The starting design is an antibody Fv that sits across two helical stretches of its target, a DNA-binding helix-turn-helix protein from Leptospira. The structures and outcomes reported here come from a structural model and, though likely, are unverified by experiment.

Target sequence: MTHIHQVDISIPGESGKWKENMAIKKETIDRAIERRQHCLDTSESDRLLLIDYIREFVDSKRGNQRLLTNASGVPESRISNLIRGTGRPPGIESIVALAKIIQNLHKE

Starting design: VH: QVQLKESGPGLVAPSQSLSITCTVSGFSLTDYNVHWVRQPPGKGLEWLGVIYLLDNKKYNSALMSRLSINRDNSKSQVFLKLNSLQTDDTAIYYCARTNFKVRITTAYWGQGTLVTVSA VL: DIQMTQSPASLSASVGETVTITCRASENIDDFLAWYQHKQGKSPQLLVYNADSLLEGVPSRFSGSGSGTQFSLKINSLQPEDFGSYYCQHIWNQERTFGGGTKLEIK

Numbering runs sequentially along each chain. H: and L: mark the binder's heavy and light chains, and unprefixed residues belong to the target.

The light chain meets the first stretch at Arg66 and Asn70, while H:Asn33 and H:Asn56 hydrogen-bond to the backbone from Ala71 to Gly73. Along the second stretch, H:Leu53, H:Leu54 and H:Phe100 cover a surface running from Glu93 to Leu105, and H:Asp31 forms a salt bridge with Lys100.

## Mutant 1: L:F32W

L:Phe32, in CDR-L1, rests against Arg66. With tryptophan there, the design is a better predicted binder and becomes the current lead. The larger ring keeps Arg66 and also reaches Leu67, probably burying more nonpolar surface. Elsewhere, H:Lys101 meets Glu108, and H:Arg103 no longer lies near the like-charged Lys61.

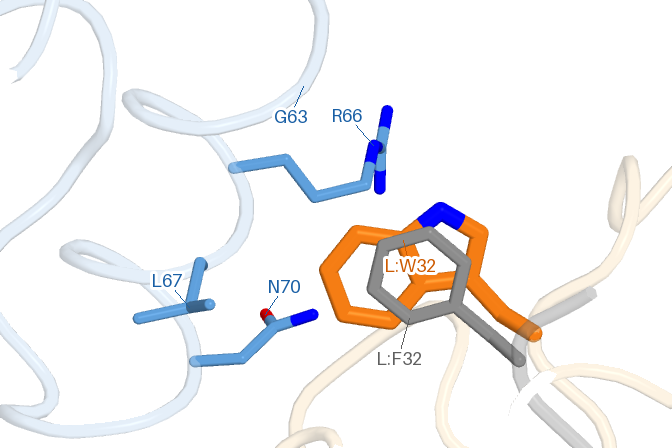
L:F32W beside Gly63, Arg66, Leu67 and Asn70, with the old side chain gray, the new one orange and target residues blue. Here and below, any dashes link polar atoms that lie close in one sampled model; the discussion ignores those that don't recur across predictions.

## Mutant 2: H:Y52F and H:I104P

H:Tyr52, in CDR-H2, lies over Ala71, Ser72 and Gly73, and H:Ile104, in CDR-H3, touches Leu67, Asn70 and Ala71. The pair gives a better predicted binder, and both swaps are carried forward. Each new residue keeps its predecessor's partners, while H:Leu53 gains Lys100, L:Gln94 gains Asn70 and H:Tyr108 hydrogen-bonds to Glu108. Phenylalanine may avoid burying a hydroxyl and proline may stiffen the loop, but their contributions cannot be separated.

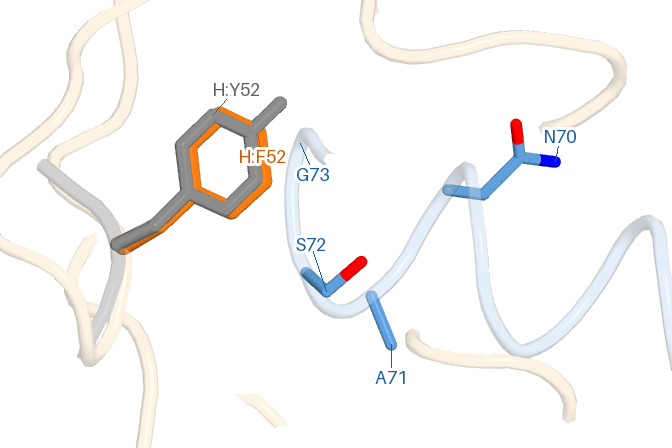
H:Y52F next to Asn70, Ala71, Ser72 and Gly73.

## Mutant 3: H:F100W

H:Phe100, in CDR-H3, spans both stretches, touching Ala71, Ile101, Asn104 and Leu105. The tryptophan mutant is a poorer predicted binder than the current lead. It reaches the same residues, but H:Tyr32 loses Asn104, H:Leu53 loses Lys100 and H:Asn99 stops packing against Glu108. The extra bulk probably nudges neighboring loops off the target.

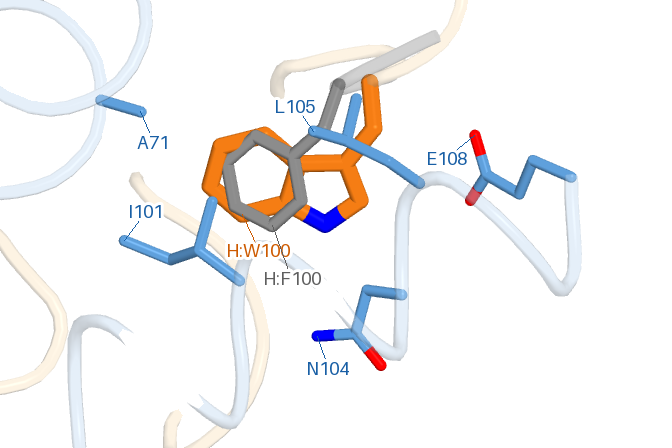
H:F100W among Ala71, Ile101, Asn104, Leu105 and Glu108.

## Mutant 4: H:D55G and H:V102L

Neither H:Asp55 in CDR-H2 nor H:Val102 in CDR-H3 makes lasting contact with the target. Swapping both yields a better predicted binder, which takes over as the current lead. The new residues also stay off the target, so contacts do not explain the gain. An effect on loop shape is possible, since glycine allows turns that other residues resist.

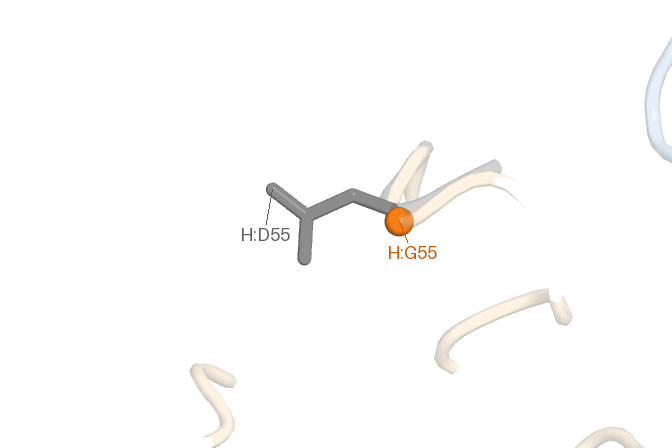
H:D55G, with no target residue near enough to be drawn.

## Mutant 5: H:L53W

H:Leu53, in CDR-H2, sits against Ala97, Ile101 and Lys100. Tryptophan here makes a much poorer predicted binder. The ring keeps those partners, but the H:Thr30 backbone hydrogen bond to Lys100, the H:Tyr32 contact with Asn104 and the H:Arg97 salt bridge to Glu108 all disappear. The space seems too tight for the indole, which may prop the heavy chain away from the helix.

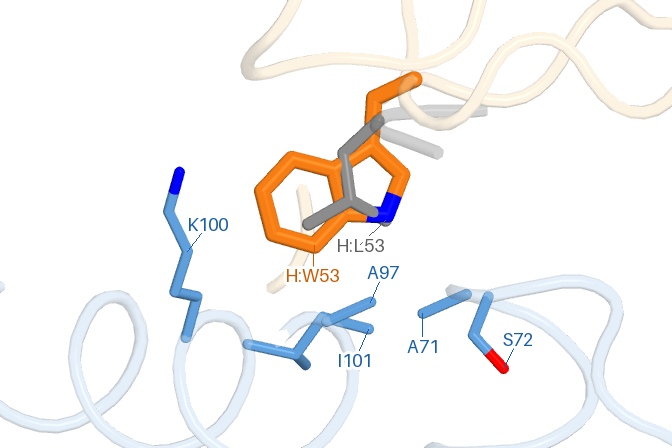
H:L53W facing Ala97, Lys100 and Ile101.

## Mutant 6: H:L53Y and H:K101F

Aromatic residues replace H:Leu53, on its patch around Ala97, and H:Lys101, which lies along Leu105 and Glu108. The result is a far poorer predicted binder. The model cannot place it reliably on the target, so its contacts are unknown. Crowding at H:53 would agree with the tryptophan result, though losing a positive charge near Glu108 could also matter.

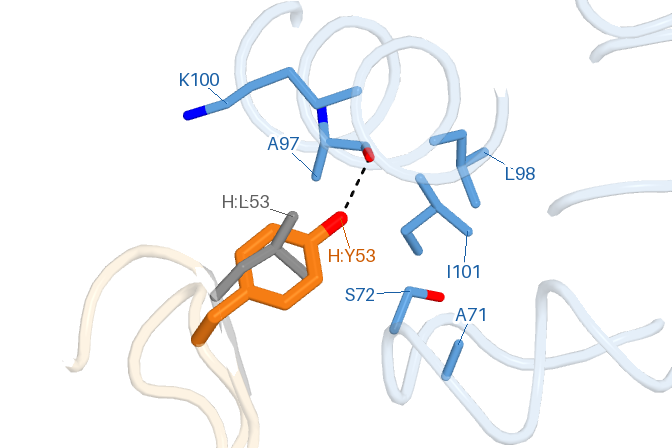
H:L53Y with Ala97, Leu98, Lys100 and Ile101 nearby.

## Mutant 7: H:L54I and H:N99E

H:Leu54 covers Glu93, Ser94 and Ala97, while H:Asn99 packs against Glu108 and hydrogen-bonds to it. Relative to the current lead, this mutant is a poorer predicted binder. H:Ile54 loses Glu93, and H:Glu99 leaves Glu108 and only grazes Asn104. The H:Arg97 salt bridge and hydrogen bonds from H:Asp31 and H:Asn56 go too, although H:Tyr32 and H:Lys101 form new ones. Repulsion between H:Glu99 and Glu108 is a plausible cause, but neither swap is tested alone.

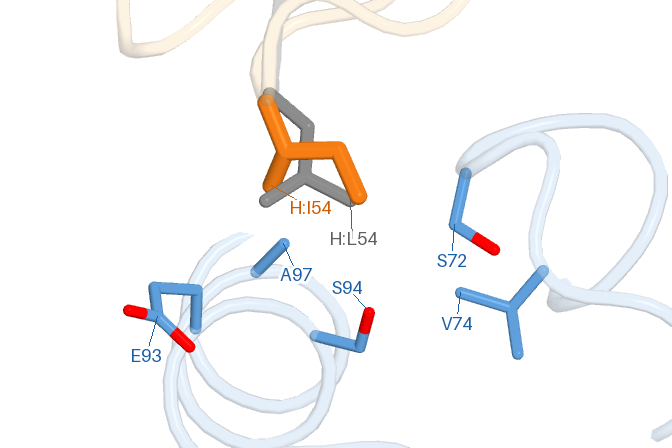
H:L54I near Glu93, Ser94 and Ala97.

## Mutant 8: H:F100S

A small polar side chain replaces the H:Phe100 ring that links Ala71 with Ile101, Asn104 and Leu105. This leaves a poorer predicted binder. Serine retains Asn104 and Leu105 but misses Ala71 and Ile101, and H:Asn99 no longer packs against Glu108. Together with the tryptophan result, this suggests a hydrophobic space that phenylalanine fills without crowding.

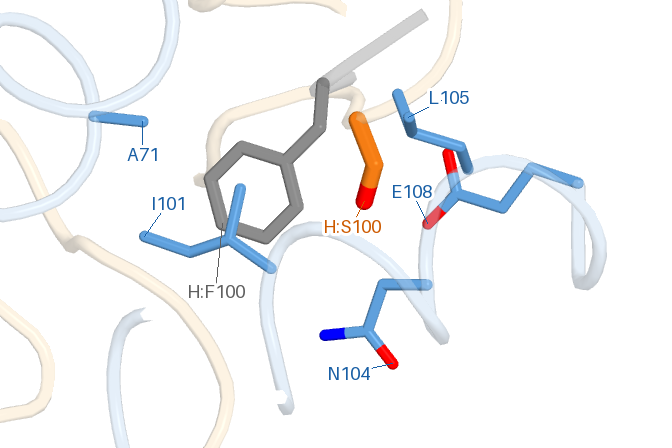
H:F100S surrounded by Ala71, Ile101, Asn104 and Leu105.

## Mutant 9: H:T30D and H:L54A

H:Thr30, in CDR-H1, hydrogen-bonds to Lys100 through its backbone, and H:Leu54 lies on Glu93, Ser94 and Ala97. The mutant is about as good a predicted binder as the current lead, which stays in place. H:Asp30 keeps the backbone bond, whereas H:Ala54 merely brushes Ala97. Either the leucine's packing adds little, or an acid near Lys100 offsets its loss.

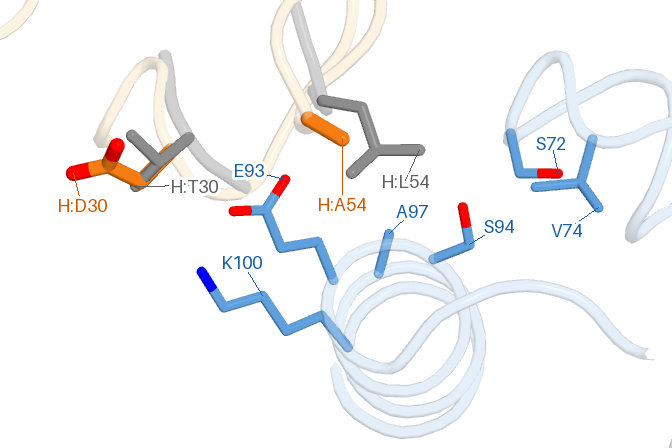
H:T30D and H:L54A alongside Glu93, Ser94, Ala97 and Lys100.

## Mutant 10: H:F52H

H:Phe52 covers Ala71, Ser72 and Gly73. With histidine in its place, the design is a poorer predicted binder. The new ring loses Ala71, and L:Gln94 gives up both its hydrogen bond to the Thr69 backbone and its contact with Asn70. A smaller, more polar ring probably suits this surface of small residues less well.

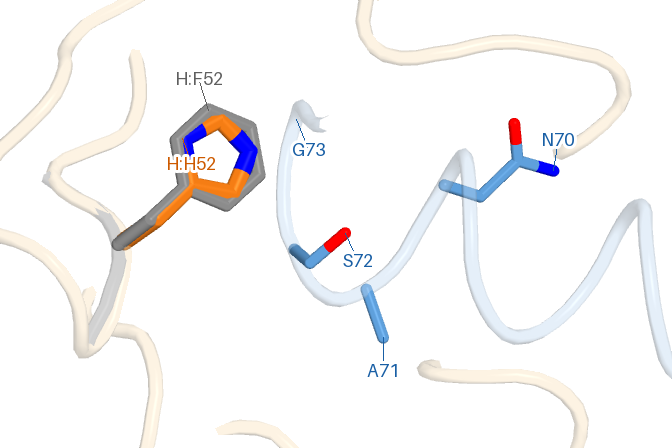
H:F52H beside Ala71, Ser72 and Gly73.

## Mutant 11: H:N33L and L:Q94E

H:Asn33 hydrogen-bonds to the backbone of Ala71. L:Gln94, in CDR-L3, does the same at Thr69 and also touches Asn70 and Gly73. Replacing both amides produces a poorer predicted binder. H:Leu33 only packs against Ala71, and L:Glu94 makes glancing contact with the glutamine's former partners. Neither new side chain can normally donate a hydrogen bond to a backbone carbonyl, a likely reason for the decline, though their shares are unknown.

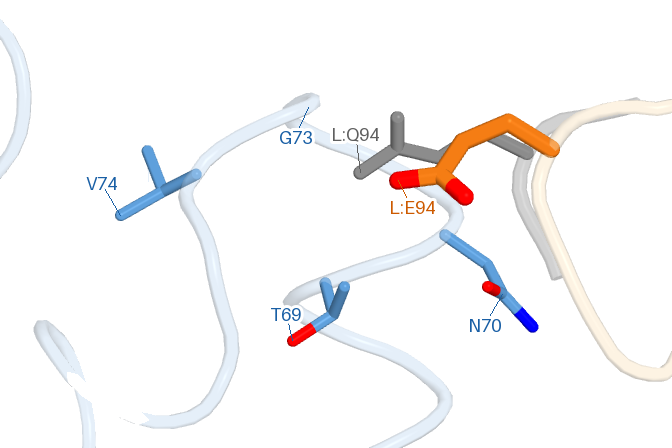
L:Q94E near Thr69, Asn70, Gly73 and Val74.

## Mutant 12: H:L53V and H:N56F

H:Leu53 contacts Ala97, Lys100 and Ile101, and H:Asn56 hydrogen-bonds to the Ser72 backbone. Together, the swaps make a much poorer predicted binder. Valine scarcely reaches Ala97 and Ile101, and H:Phe56 trades the hydrogen bond for contact with Gly73. H:Thr30 loses its bond to Lys100 and L:Gln94 loses Asn70, while H:Tyr32 picks up Glu108. Both an underfilled patch and the missing backbone bond may contribute.

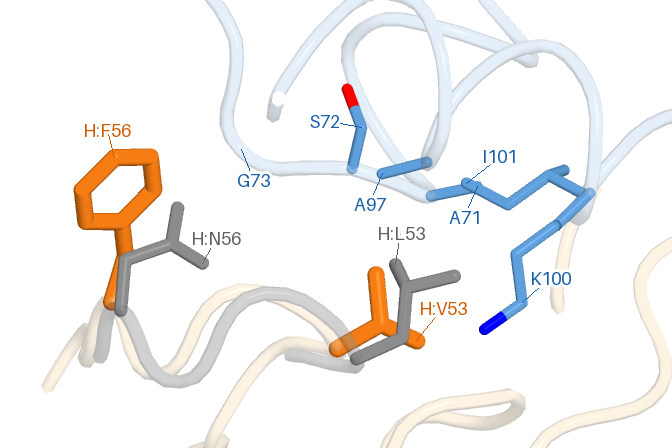
H:L53V and H:N56F with Ser72, Gly73, Ala97, Lys100 and Ile101.

## Mutant 13: H:F52Y and H:R103K

H:Phe52, over Ala71 to Gly73, reverts to tyrosine, and lysine replaces H:Arg103, which only skims Leu67. A poorer predicted binder results. Tyrosine keeps the same partners, and lysine makes no stable contact. L:Gln94 stops packing against Asn70 and Gly73, while H:Tyr32 gains Glu108. Since L:Gln94 gained Asn70 when phenylalanine first appeared, the hydroxyl may disturb it, although both comparisons include another swap.

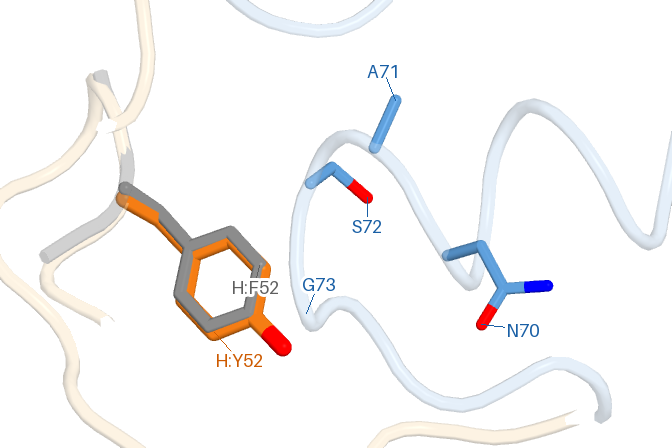
H:F52Y against Asn70, Ala71, Ser72 and Gly73.

## Mutant 14: H:F100N and L:W32I

H:Phe100 bridges Ala71 and the surface around Ile101, and L:Trp32 covers Gly63, Arg66 and Leu67. Without these rings, the design is a far poorer predicted binder. No dependable binding arrangement emerges. The swaps probably remove substantial packing from both chains at once, and asparagine, like serine, is a small polar residue for the hydrophobic site at H:100.

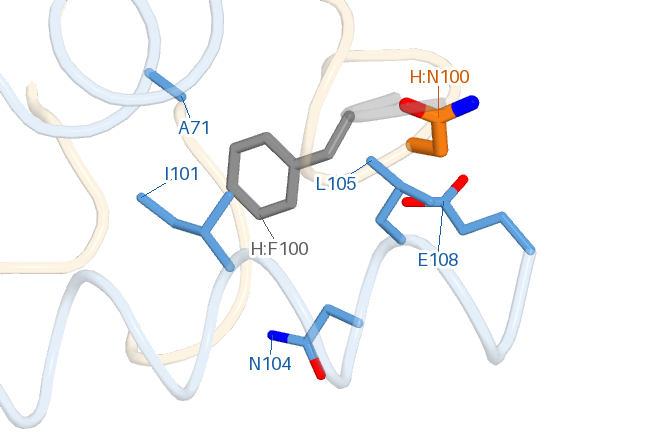
H:F100N laid onto the earlier design's pose, with Ala71, Ile101, Asn104 and Leu105.

## Mutant 15: H:L53V and H:R103S

H:Leu53, against Ala97, Lys100 and Ile101, again becomes valine, now paired with serine in place of H:Arg103 at the edge of Leu67. This mutant is a much poorer predicted binder than the current lead. Valine hardly touches Ala97 and Ile101, serine stays off the target, and H:Asn99 loses its packing against Glu108. Because both valine mutants fall sharply, short reach at H:53 is the likelier cause, although it is never isolated.

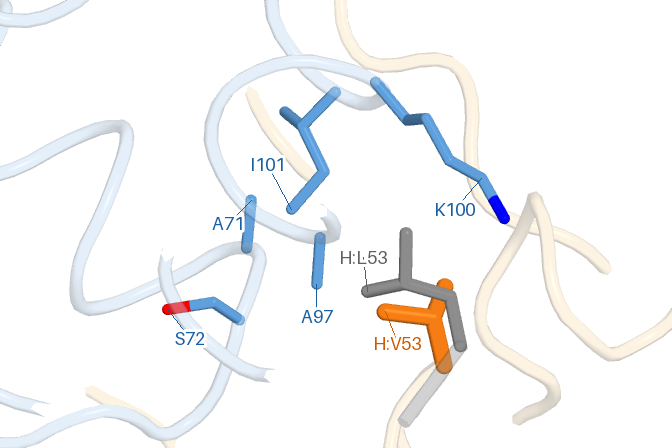
H:L53V opposite Ala97, Lys100 and Ile101.

## The resulting design

Mutant 4 is the best design overall, carrying L:F32W, H:Y52F, H:I104P, H:D55G and H:V102L. It is a far better predicted binder than the starting design, and its interface is modelled with confidence.

Final sequence: VH: QVQLKESGPGLVAPSQSLSITCTVSGFSLTDYNVHWVRQPPGKGLEWLGVIFLLGNKKYNSALMSRLSINRDNSKSQVFLKLNSLQTDDTAIYYCARTNFKLRPTTAYWGQGTLVTVSA VL: DIQMTQSPASLSASVGETVTITCRASENIDDWLAWYQHKQGKSPQLLVYNADSLLEGVPSRFSGSGSGTQFSLKINSLQPEDFGSYYCQHIWNQERTFGGGTKLEIK

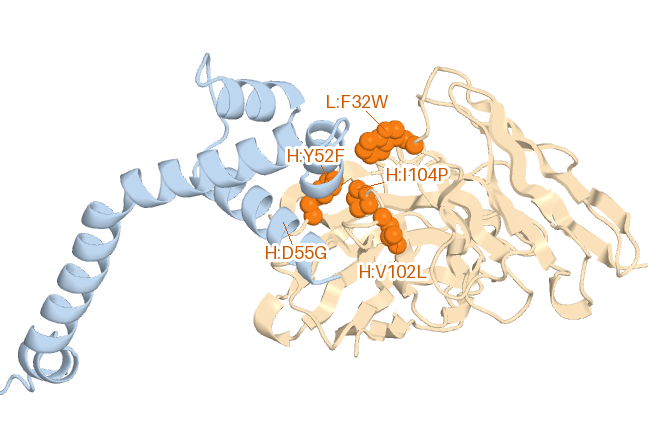
The whole final complex, with the target pale blue, the binder pale orange and side chains that differ from the start as orange spheres.

## What the target favors

The predictions favor closely sized hydrophobic side chains at the center of the interface: leucine at H:53 against Ala97 and Ile101, and phenylalanine at H:100 between Ala71, Ile101 and Leu105. Every mutant with a larger or smaller residue at either position is a poorer predicted binder, most sharply at H:53. Phenylalanine is preferred over histidine, and possibly tyrosine, at H:52 over Ala71 to Gly73. Extra size pays at L:32, where tryptophan covers Arg66 and Leu67.

Around this core, the predictions favor keeping the amides at H:33, H:56 and L:94 that bond to the target's backbone, along with H:Asp31 opposite Lys100 and H:Arg97, H:Asn99 and H:Lys101 around Glu108. Proline at H:104, glycine at H:55 and leucine at H:102 are worth retaining, and H:30 and H:54 appear more tolerant, though all this rests on paired swaps or on contacts alone. The changes to avoid are overfilling or underfilling the central hydrophobic sites, removing hydrogen-bond donors that face the target's backbone and, probably, placing an acid beside Glu108.